# Mutating a minibinder against a Burkholderiales cupin

This site posed a problem of mixed chemistry: a binder had to cover hydrophobic side chains on the target's strands while accommodating nearby arginines and long loops with exposed backbone. The target was a cupin domain-containing protein from Burkholderiales, and the binder was a helical miniprotein of 66 residues. Nothing was measured experimentally; all structures and binding effects were computational predictions.

Target sequence: MQFRRVVTGHDANSKAVFASDEVIAPRVVPGINFEFVRLWGADKPADFPDSGGEPTYRTYFPPADGFRFGIFTIPAARTMALTSEERRNSLHEMERLLPGLAAHMEPSTPGMHTSDSIDFGYVISGSIWLELDDGSAKELRAGDTYVQNGTRHAWRNRSSEPCRVLVALVGANRQPSGVSVAQSLGVRE

Starting binder: SDDEEDEKLYKKFVELAFIYMTNPDLSDEEAEKILAFFKKYIARVKRKGKSLQKVYDALQGPLNPL

Predicted starting complex, target first:
């Protein structure tokens, strides 16, 4: 898997230029074999003019004023548990490469998590199930899109093929627990 | 009942899979106990002719990056 990334920016005279044009090699979390490319991101609103230089961001999920943009390949379902050594290495590399992701996962439902983001996606290839509360789920295939409004969810690859997804995460605000949708909207009861 | 026992074992499997895949402080002895449980549970699911899909979901889901 390889992806060309073309980046624009501004020169010293604020003219639009091509800042870079690179083939981005994927990274892999070993053991679980999640393959991904982090394409762009920010922790705060951009200021223009901008040189188009490589941004500095770390965490997998963005803060409220930030975003993340990337491509993720979810492998076909594994049929065997990792060895103890493989799991330690996988967990260590996951935190190094995608800081904070593991901390969002719920202990009682596999892969179920919630983030304070609106998530946009496009399935490039393969298929994957998006599962919400109470077993409600939908299958997405190549060419399908989705939007998640900060909803609790899990992703299930139930096929024998990898699923590749283009994803943008845009940081958002979450109201404290106990605030109703009507109260949050401020317009109805 | 047999159905109640199956639900208990599945819940235990899910909890152990989460610990196994997310706890950096798990000792080798604890990890081997968990792996032994996985083998026993998977064998039970196979003996009963049930789908392994929930097993696969639990073994991979805790670290799914999406």
């Amino acid at each position: 898997m390889q992806f060309r990334r073309v980046v624009t920016g501004h020169d010293a005279n604020s003219k639009a230029v091509f800042a870079s044009d690179e083939v981005i090699a994927p990274r892999v979390v070993p053991g679980i074999n999640f393959e991904f490319v982090r394409l762009w991101g920010a922790d705060k609103p951009a200021d223009f003019p901008d040189s188009g230089g490589e941004p500095t961001y770390r965490t997998y999920f963005p803060p409220a004023d930030g975003f993340r943009f990337g491509i993720f390949t979810i492998p076909a379902a594994r049929t065997m548990a990792l060895t103890s050594e493989e799991r330690r290495n996988s967990l260590h590399e996951m935190e190094r490469l995608l800081p904070g992701l593991a901390a969002h996962m719920e202990p009682s439902t596999p892969g179920m998590h919630t983030s304070d983001s609106i998530d946009f996606g496009y399935v490039i290839s393969g298929s994957i199930w998006l599962e919400l509360d109470d077993g409600s789920a939908k299958e997405l295939r190549a060419g399908d899109t989705y939007v998640q409004n900060g909803t609790r969810h899990a992703w299930r690859n139930r096929s024998s093929e990898p699923c590749r997804v283009l994803v943008a995460l845009v940081g958002a605000n979450r109201q404290p627990s106990g605030v109703s949708v009507a109260q949050s909207l401020g317009v109805r009861e | 009942s047999d159905d109640e026992e199956d639900e208990k074992l599945y819940k235990k499997f899910v909890e152990l899979a989460f610990i196994y895949m997310t706890n950096p402080d798990l000792s080798d002895e604890e990890a081997e106990k968990i792996l032994a449980f996985f083998k026993k549970y998977i064998a039970r699911v196979k003996r009963k002719g049930k789908s392994l899909q929930k097993v696969y979901d639990a073994l991979q889901g805790p670290l799914n990056p999406l």

Each mutant was made from the best design so far, initially the starting binder, and compared with it. Mutated positions always belong to the binder.

## 1. p.Thr22Asp

With p.Thr22Asp, predicted binding deteriorated. Thr22, in the first helix, had only grazed target Leu91, and the aspartate grazed both Leu91 and Ala102. Placing a carboxylate beside nonpolar groups, with no charged partner, probably cost hydration and returned little.

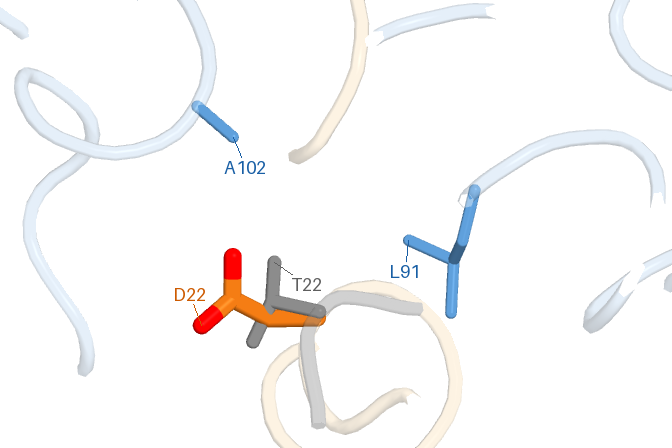
The p.Thr22Asp site near target Leu91 and Ala102, with the old side chain in gray, the new one in orange and target residues in blue. The close-ups each come from a single predicted structure, whose polar contacts are dashed; the text goes by what most predictions agree on, which may be fewer bonds.

## 2. p.Gln60Glu

The computed verdict on p.Gln60Glu was an equivalent binder. In the third helix, Gln60 had rested against target Ala77, whereas glutamate made a hydrogen bond with the backbone of target Arg78. The new bond may only have offset the lost packing, and the mutation was not kept.

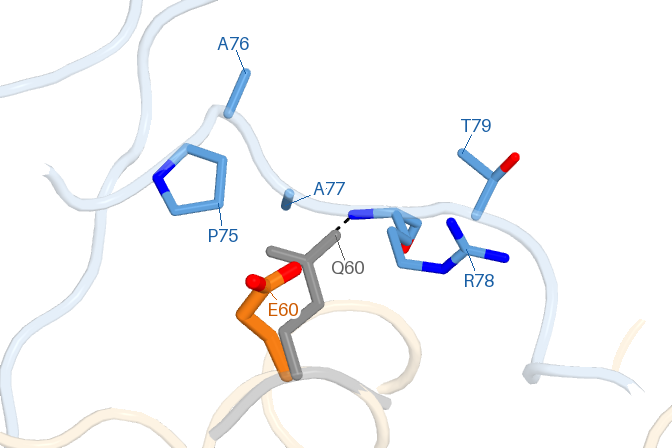
The p.Gln60Glu site beside the target segment from Pro75 to Thr79.

## 3. p.Leu26Arg

The predicted affinity conferred by p.Leu26Arg trailed far behind that of the best design so far. Leu26, in the loop after the first helix, had lain against target Arg87. The new arginine could not be placed reliably, so its contacts were unknown, although repulsion between the two positive charges was a plausible cause.

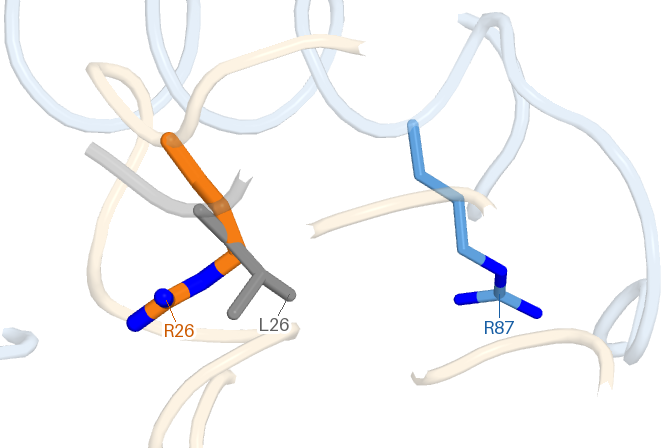
The p.Leu26Arg site with target Arg87.

## 4. p.Asn64Gln/p.Leu66Phe

The pair p.Asn64Gln/p.Leu66Phe left the modelled interaction about as strong as before. In the binder's tail, Gln64 preserved the hydrogen bond to the backbone of target Trp155 and exchanged packing on Ile74 for Met105, Gly111, His113 and Trp155.

The terminal Leu66 had occupied a pocket lined by target Phe72, Ile74, Trp155 and Val165, its backbone hydrogen-bonded to His113, His153 and Trp155. Phenylalanine retained all this and also reached target Tyr60 and Val167. The pocket apparently had room for a ring, but the extra contacts brought no net benefit and the pair was dropped.

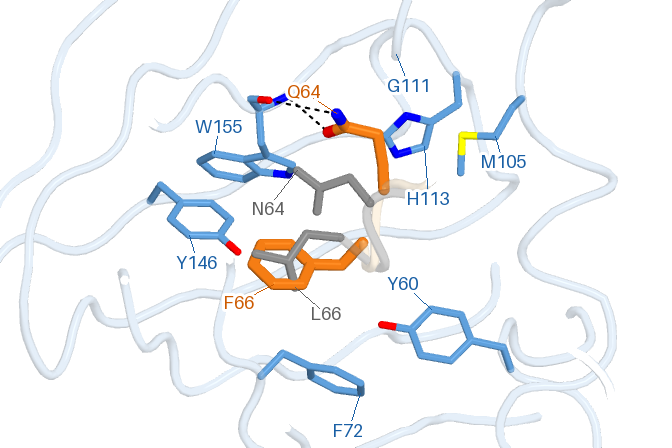
The p.Asn64Gln/p.Leu66Phe sites among target residues including Tyr60, Phe72, Met105, His113 and Trp155.

## 5. p.Leu59Ser

p.Leu59Ser was expected to weaken binding. From the third helix, Leu59 had covered target Met80 and Ala81, while serine reached only Met80. Binder Phe38 also lost contact with target Ala81. Although new contacts appeared elsewhere, the small polar residue was probably a poor cover for this nonpolar patch.

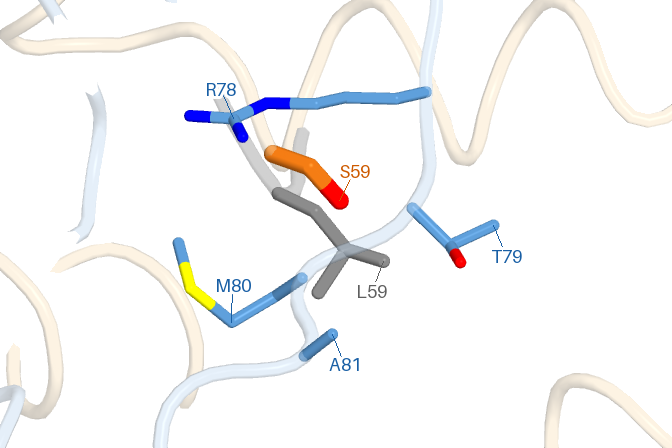
The p.Leu59Ser site against target Arg78, Thr79, Met80 and Ala81.

## 6. p.Val14Glu

p.Val14Glu likely made the binder neither tighter nor looser, according to the prediction. Val14, in the first helix, had touched target Ser108 and Pro110, and glutamate kept only the proline. The position may have been exposed enough for the charge to stay in water. Valine was retained.

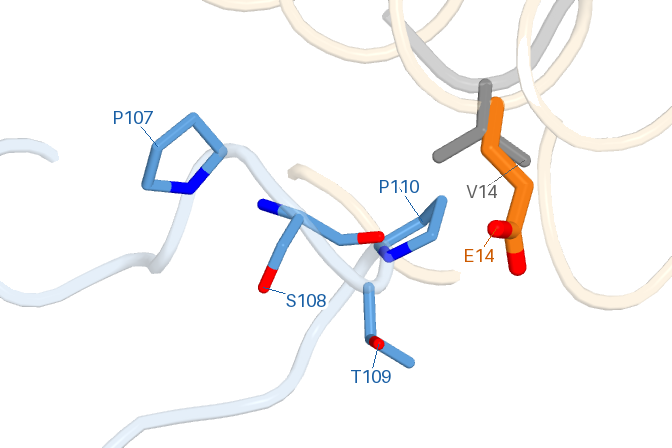
The p.Val14Glu site beside the target loop from Pro107 to Pro110.

## 7. p.Gln53Phe

With p.Gln53Phe, predicted binding improved, and this mutant became the best design so far. Both residues at this third-helix position leaned on target Arg158, but an aromatic ring can offer arginine a broad face and a cation–π interaction. Nearby, binder Asp57 gained a salt bridge with target Arg156, and binder Tyr56 reached target Arg78. Either the ring or these adjustments could have supplied the gain.

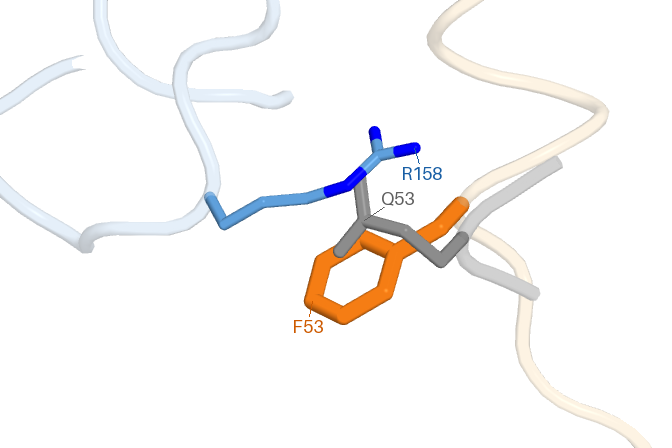
The p.Gln53Phe site with target Arg158.

## 8. p.Ala31Thr

For p.Ala31Thr, the computed verdict was a binder of about equal strength. Ala31, in the second helix, had scarcely reached target Ser84. Threonine made fuller contact, but binder Tyr20 lost its hydrogen bond to the backbone of target Thr83. The two effects may have cancelled, and the mutation was set aside.

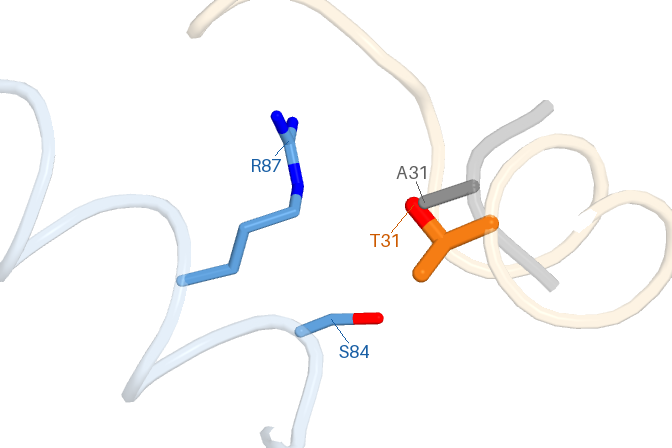
The p.Ala31Thr site near target Ser84 and Arg87.

## 9. p.Tyr56Lys

The affinity predicted for p.Tyr56Lys fell below that of the best design so far. Tyr56 had extended from the third helix across target Ala77, Arg78 and Thr79. Lysine kept the two flanking residues but lost the arginine, which suggested that a positive charge was unwelcome there.

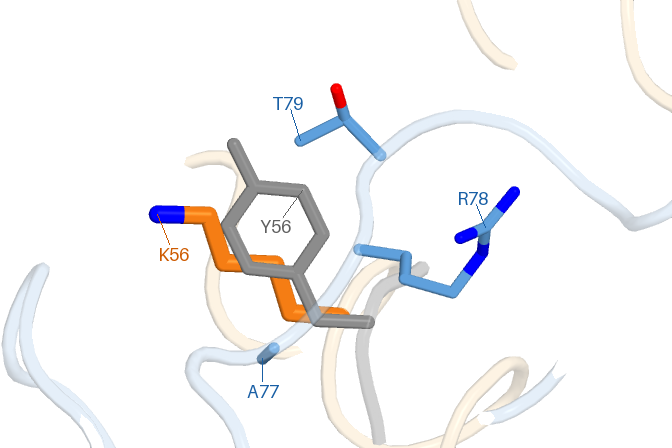
The p.Tyr56Lys site against target Ala77, Arg78 and Thr79.

## 10. p.Phe18Ile/p.Leu63Phe

Together, p.Phe18Ile/p.Leu63Phe weakened the modelled interaction. Phe18, in the first helix, had lain on target Met105, Glu106 and Pro107, whereas isoleucine sat farther along that loop, from Pro107 to Pro110. In the tail, replacing Leu63 with phenylalanine preserved contact with target Met94 but traded Ile32 for Leu91. Either shift could have been responsible.

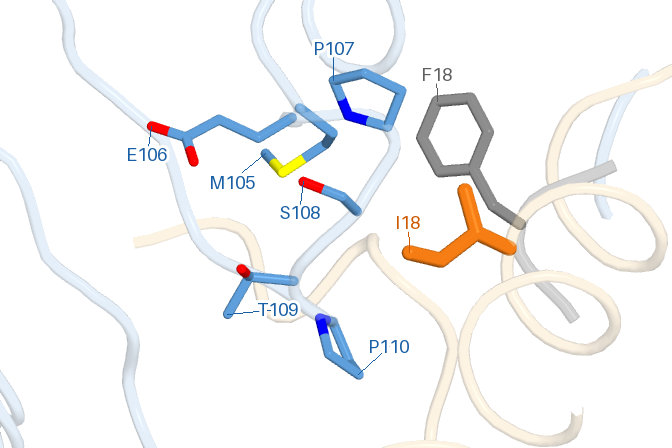
The p.Phe18Ile site along the target loop from Met105 to Pro110.

## 11. p.Phe18Leu

p.Phe18Leu was expected to weaken binding greatly. Leucine abandoned all of the ring's partners for target Ser108, Thr109 and Pro110. Binder Val14 and Ala58 lost contacts with the same loop, and the salt bridge from binder Asp57 to target Arg156 disappeared. Since neither isoleucine nor leucine reached target Met105 or Glu106, the flat ring probably helped seat the binder.

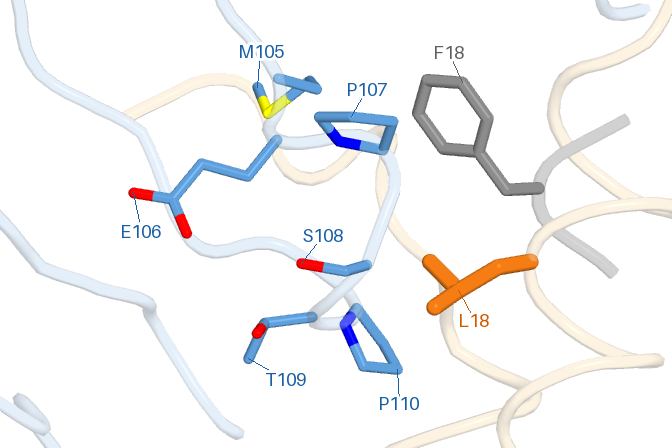
The p.Phe18Leu site along the target loop from Met105 to Pro110.

## 12. p.Ala31Val/p.Tyr56Ala

In the prediction, p.Ala31Val/p.Tyr56Ala likely made the binder tighter, and both mutations were carried forward. Val31 only brushed target Ser84 and Arg87. Ala56 kept just target Ala77 from the tyrosine's partners, while binder Phe53 reached Ala77 and binder Val55 and Leu59 met target Thr79.

Removing the ring may have let the third helix settle differently, though neither mutation was tested alone. The result also suggested that lysine at position 56 had suffered from its own charge or length more than from the missing tyrosine.

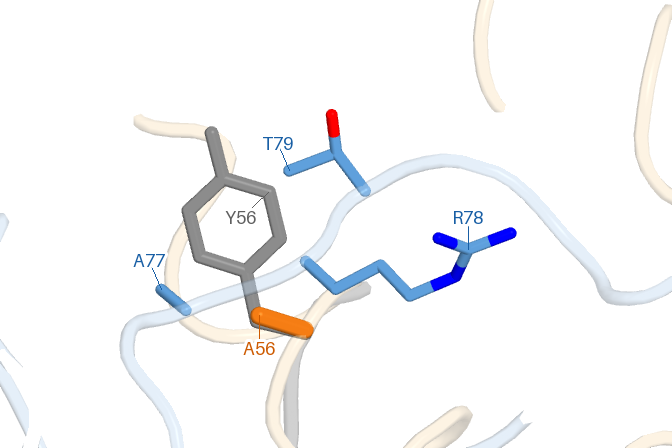
The p.Tyr56Ala site beside target Ala77, Arg78 and Thr79.

## 13. p.Gln60Asn

With p.Gln60Asn, predicted binding improved over the best design so far, and the mutation was kept. By this stage, Gln60 had been packing against target Ala77 and Arg78 and hydrogen-bonding to the backbone of Ala76 and Arg78. Asparagine gave up the Ala76 bond, retained the rest and added a hydrogen bond to the Arg78 side chain.

The backbone of binder Leu59 also bonded to target Arg78. The shorter amide seemed to suit this loop's spacing better than glutamine or the equally long glutamate.

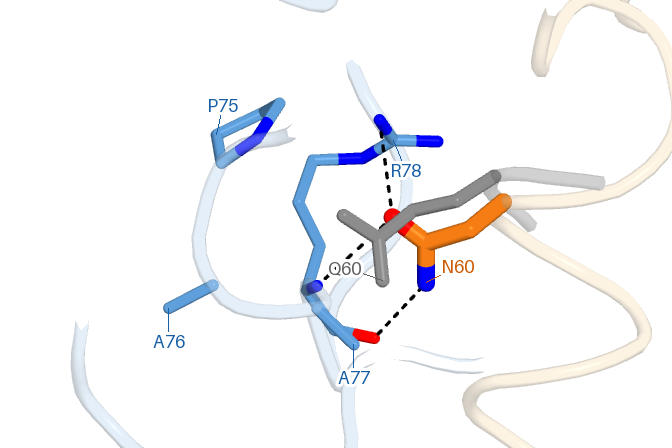
The p.Gln60Asn site beside target Pro75, Ala76, Ala77 and Arg78.

## 14. p.Leu66Glu

The computed verdict on p.Leu66Glu was a severely impaired binder. Glutamate lost the leucine's packing on target Phe72 and Ile74 and its backbone hydrogen bonds to His113, His153 and Trp155. It still touched those last three residues and found new hydrogen bonds with target Tyr60 and Ser115, but it lay close to negatively charged Asp119. A pocket that accepted leucine or phenylalanine probably penalized both burial of a charge and repulsion from the aspartate.

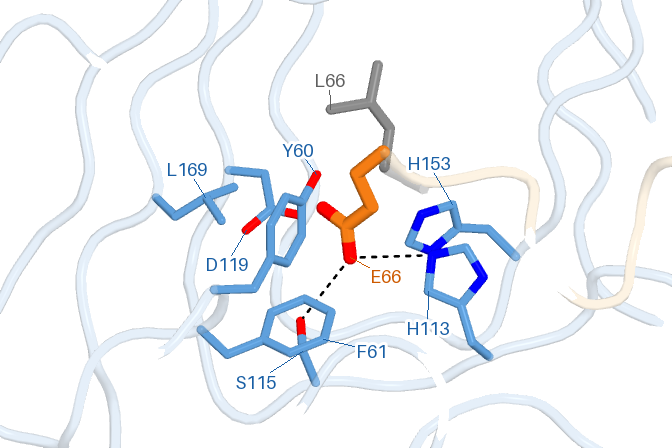
The p.Leu66Glu site among target residues including Tyr60, His113, Ser115, Asp119 and His153.

## 15. p.Val14Ile/p.Pro62Met

The predicted affinity of p.Val14Ile/p.Pro62Met was far below that of the best design so far. Ile14 kept valine's contacts with target Ser108 and Pro110. In the tail, Pro62 had just grazed target Met105, whereas methionine lay against Pro110.

Farther away, binder Tyr20 lost its packing on target Leu82 and its hydrogen bonds to the backbone of Thr83 and Ser84. Losing proline's rigidity, or crowding around target Pro110, might have shifted the binder, but the two mutations were not separated.

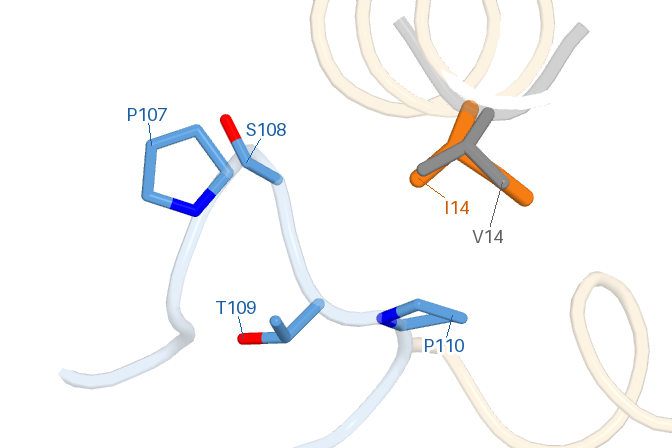
The p.Val14Ile site beside the target loop from Pro107 to Pro110.

## What the target wanted from a binder

The best design overall was mutant 13, carrying p.Ala31Val/p.Gln53Phe/p.Tyr56Ala/p.Gln60Asn. Its predicted binding was far better than that of the starting binder, and its interface was modelled with confidence.

Final binder: SDDEEDEKLYKKFVELAFIYMTNPDLSDEEVEKILAFFKKYIARVKRKGKSLFKVADALNGPLNPL

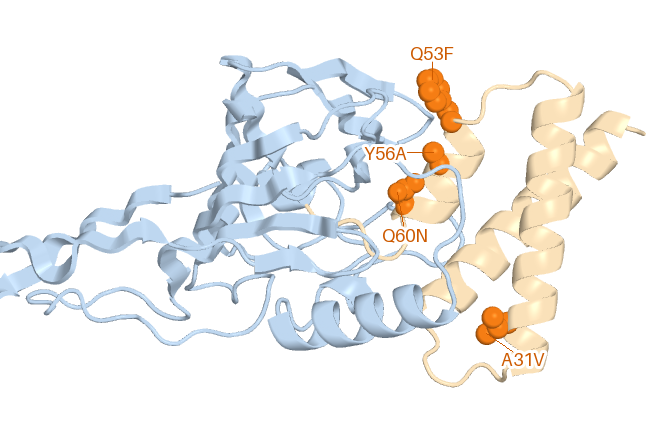
The final complex, with the target in pale blue, the binder in pale orange and side chains that differ from the start as orange spheres.

The predictions favored hydrophobic side chains at the binder's main contact points: Leu66 in the pocket formed by target Phe72, Ile74 and Trp155, Leu59 over target Met80 and Ala81, and an aromatic ring at position 18 along target Met105 to Pro107. Binder Tyr20, never mutated, supplied hydrogen bonds to the target backbone from Leu82 to Ser84.

Around the target's arginines, the favored binder residues were Leu26 against Arg87, Phe53 against Arg158 and the short amide of Asn60 at Arg78, with the untested Asp57 bridging Arg156 and Arg158. A small residue at binder position 56 was favored in combination with Val31.

The predictions argued against positive charge at binder positions 26 and 56, negative charge at 22 and 66, a small polar residue at 59 and aliphatic replacements at 18. They also cautioned against changing Val14 to isoleucine and Pro62 to methionine together.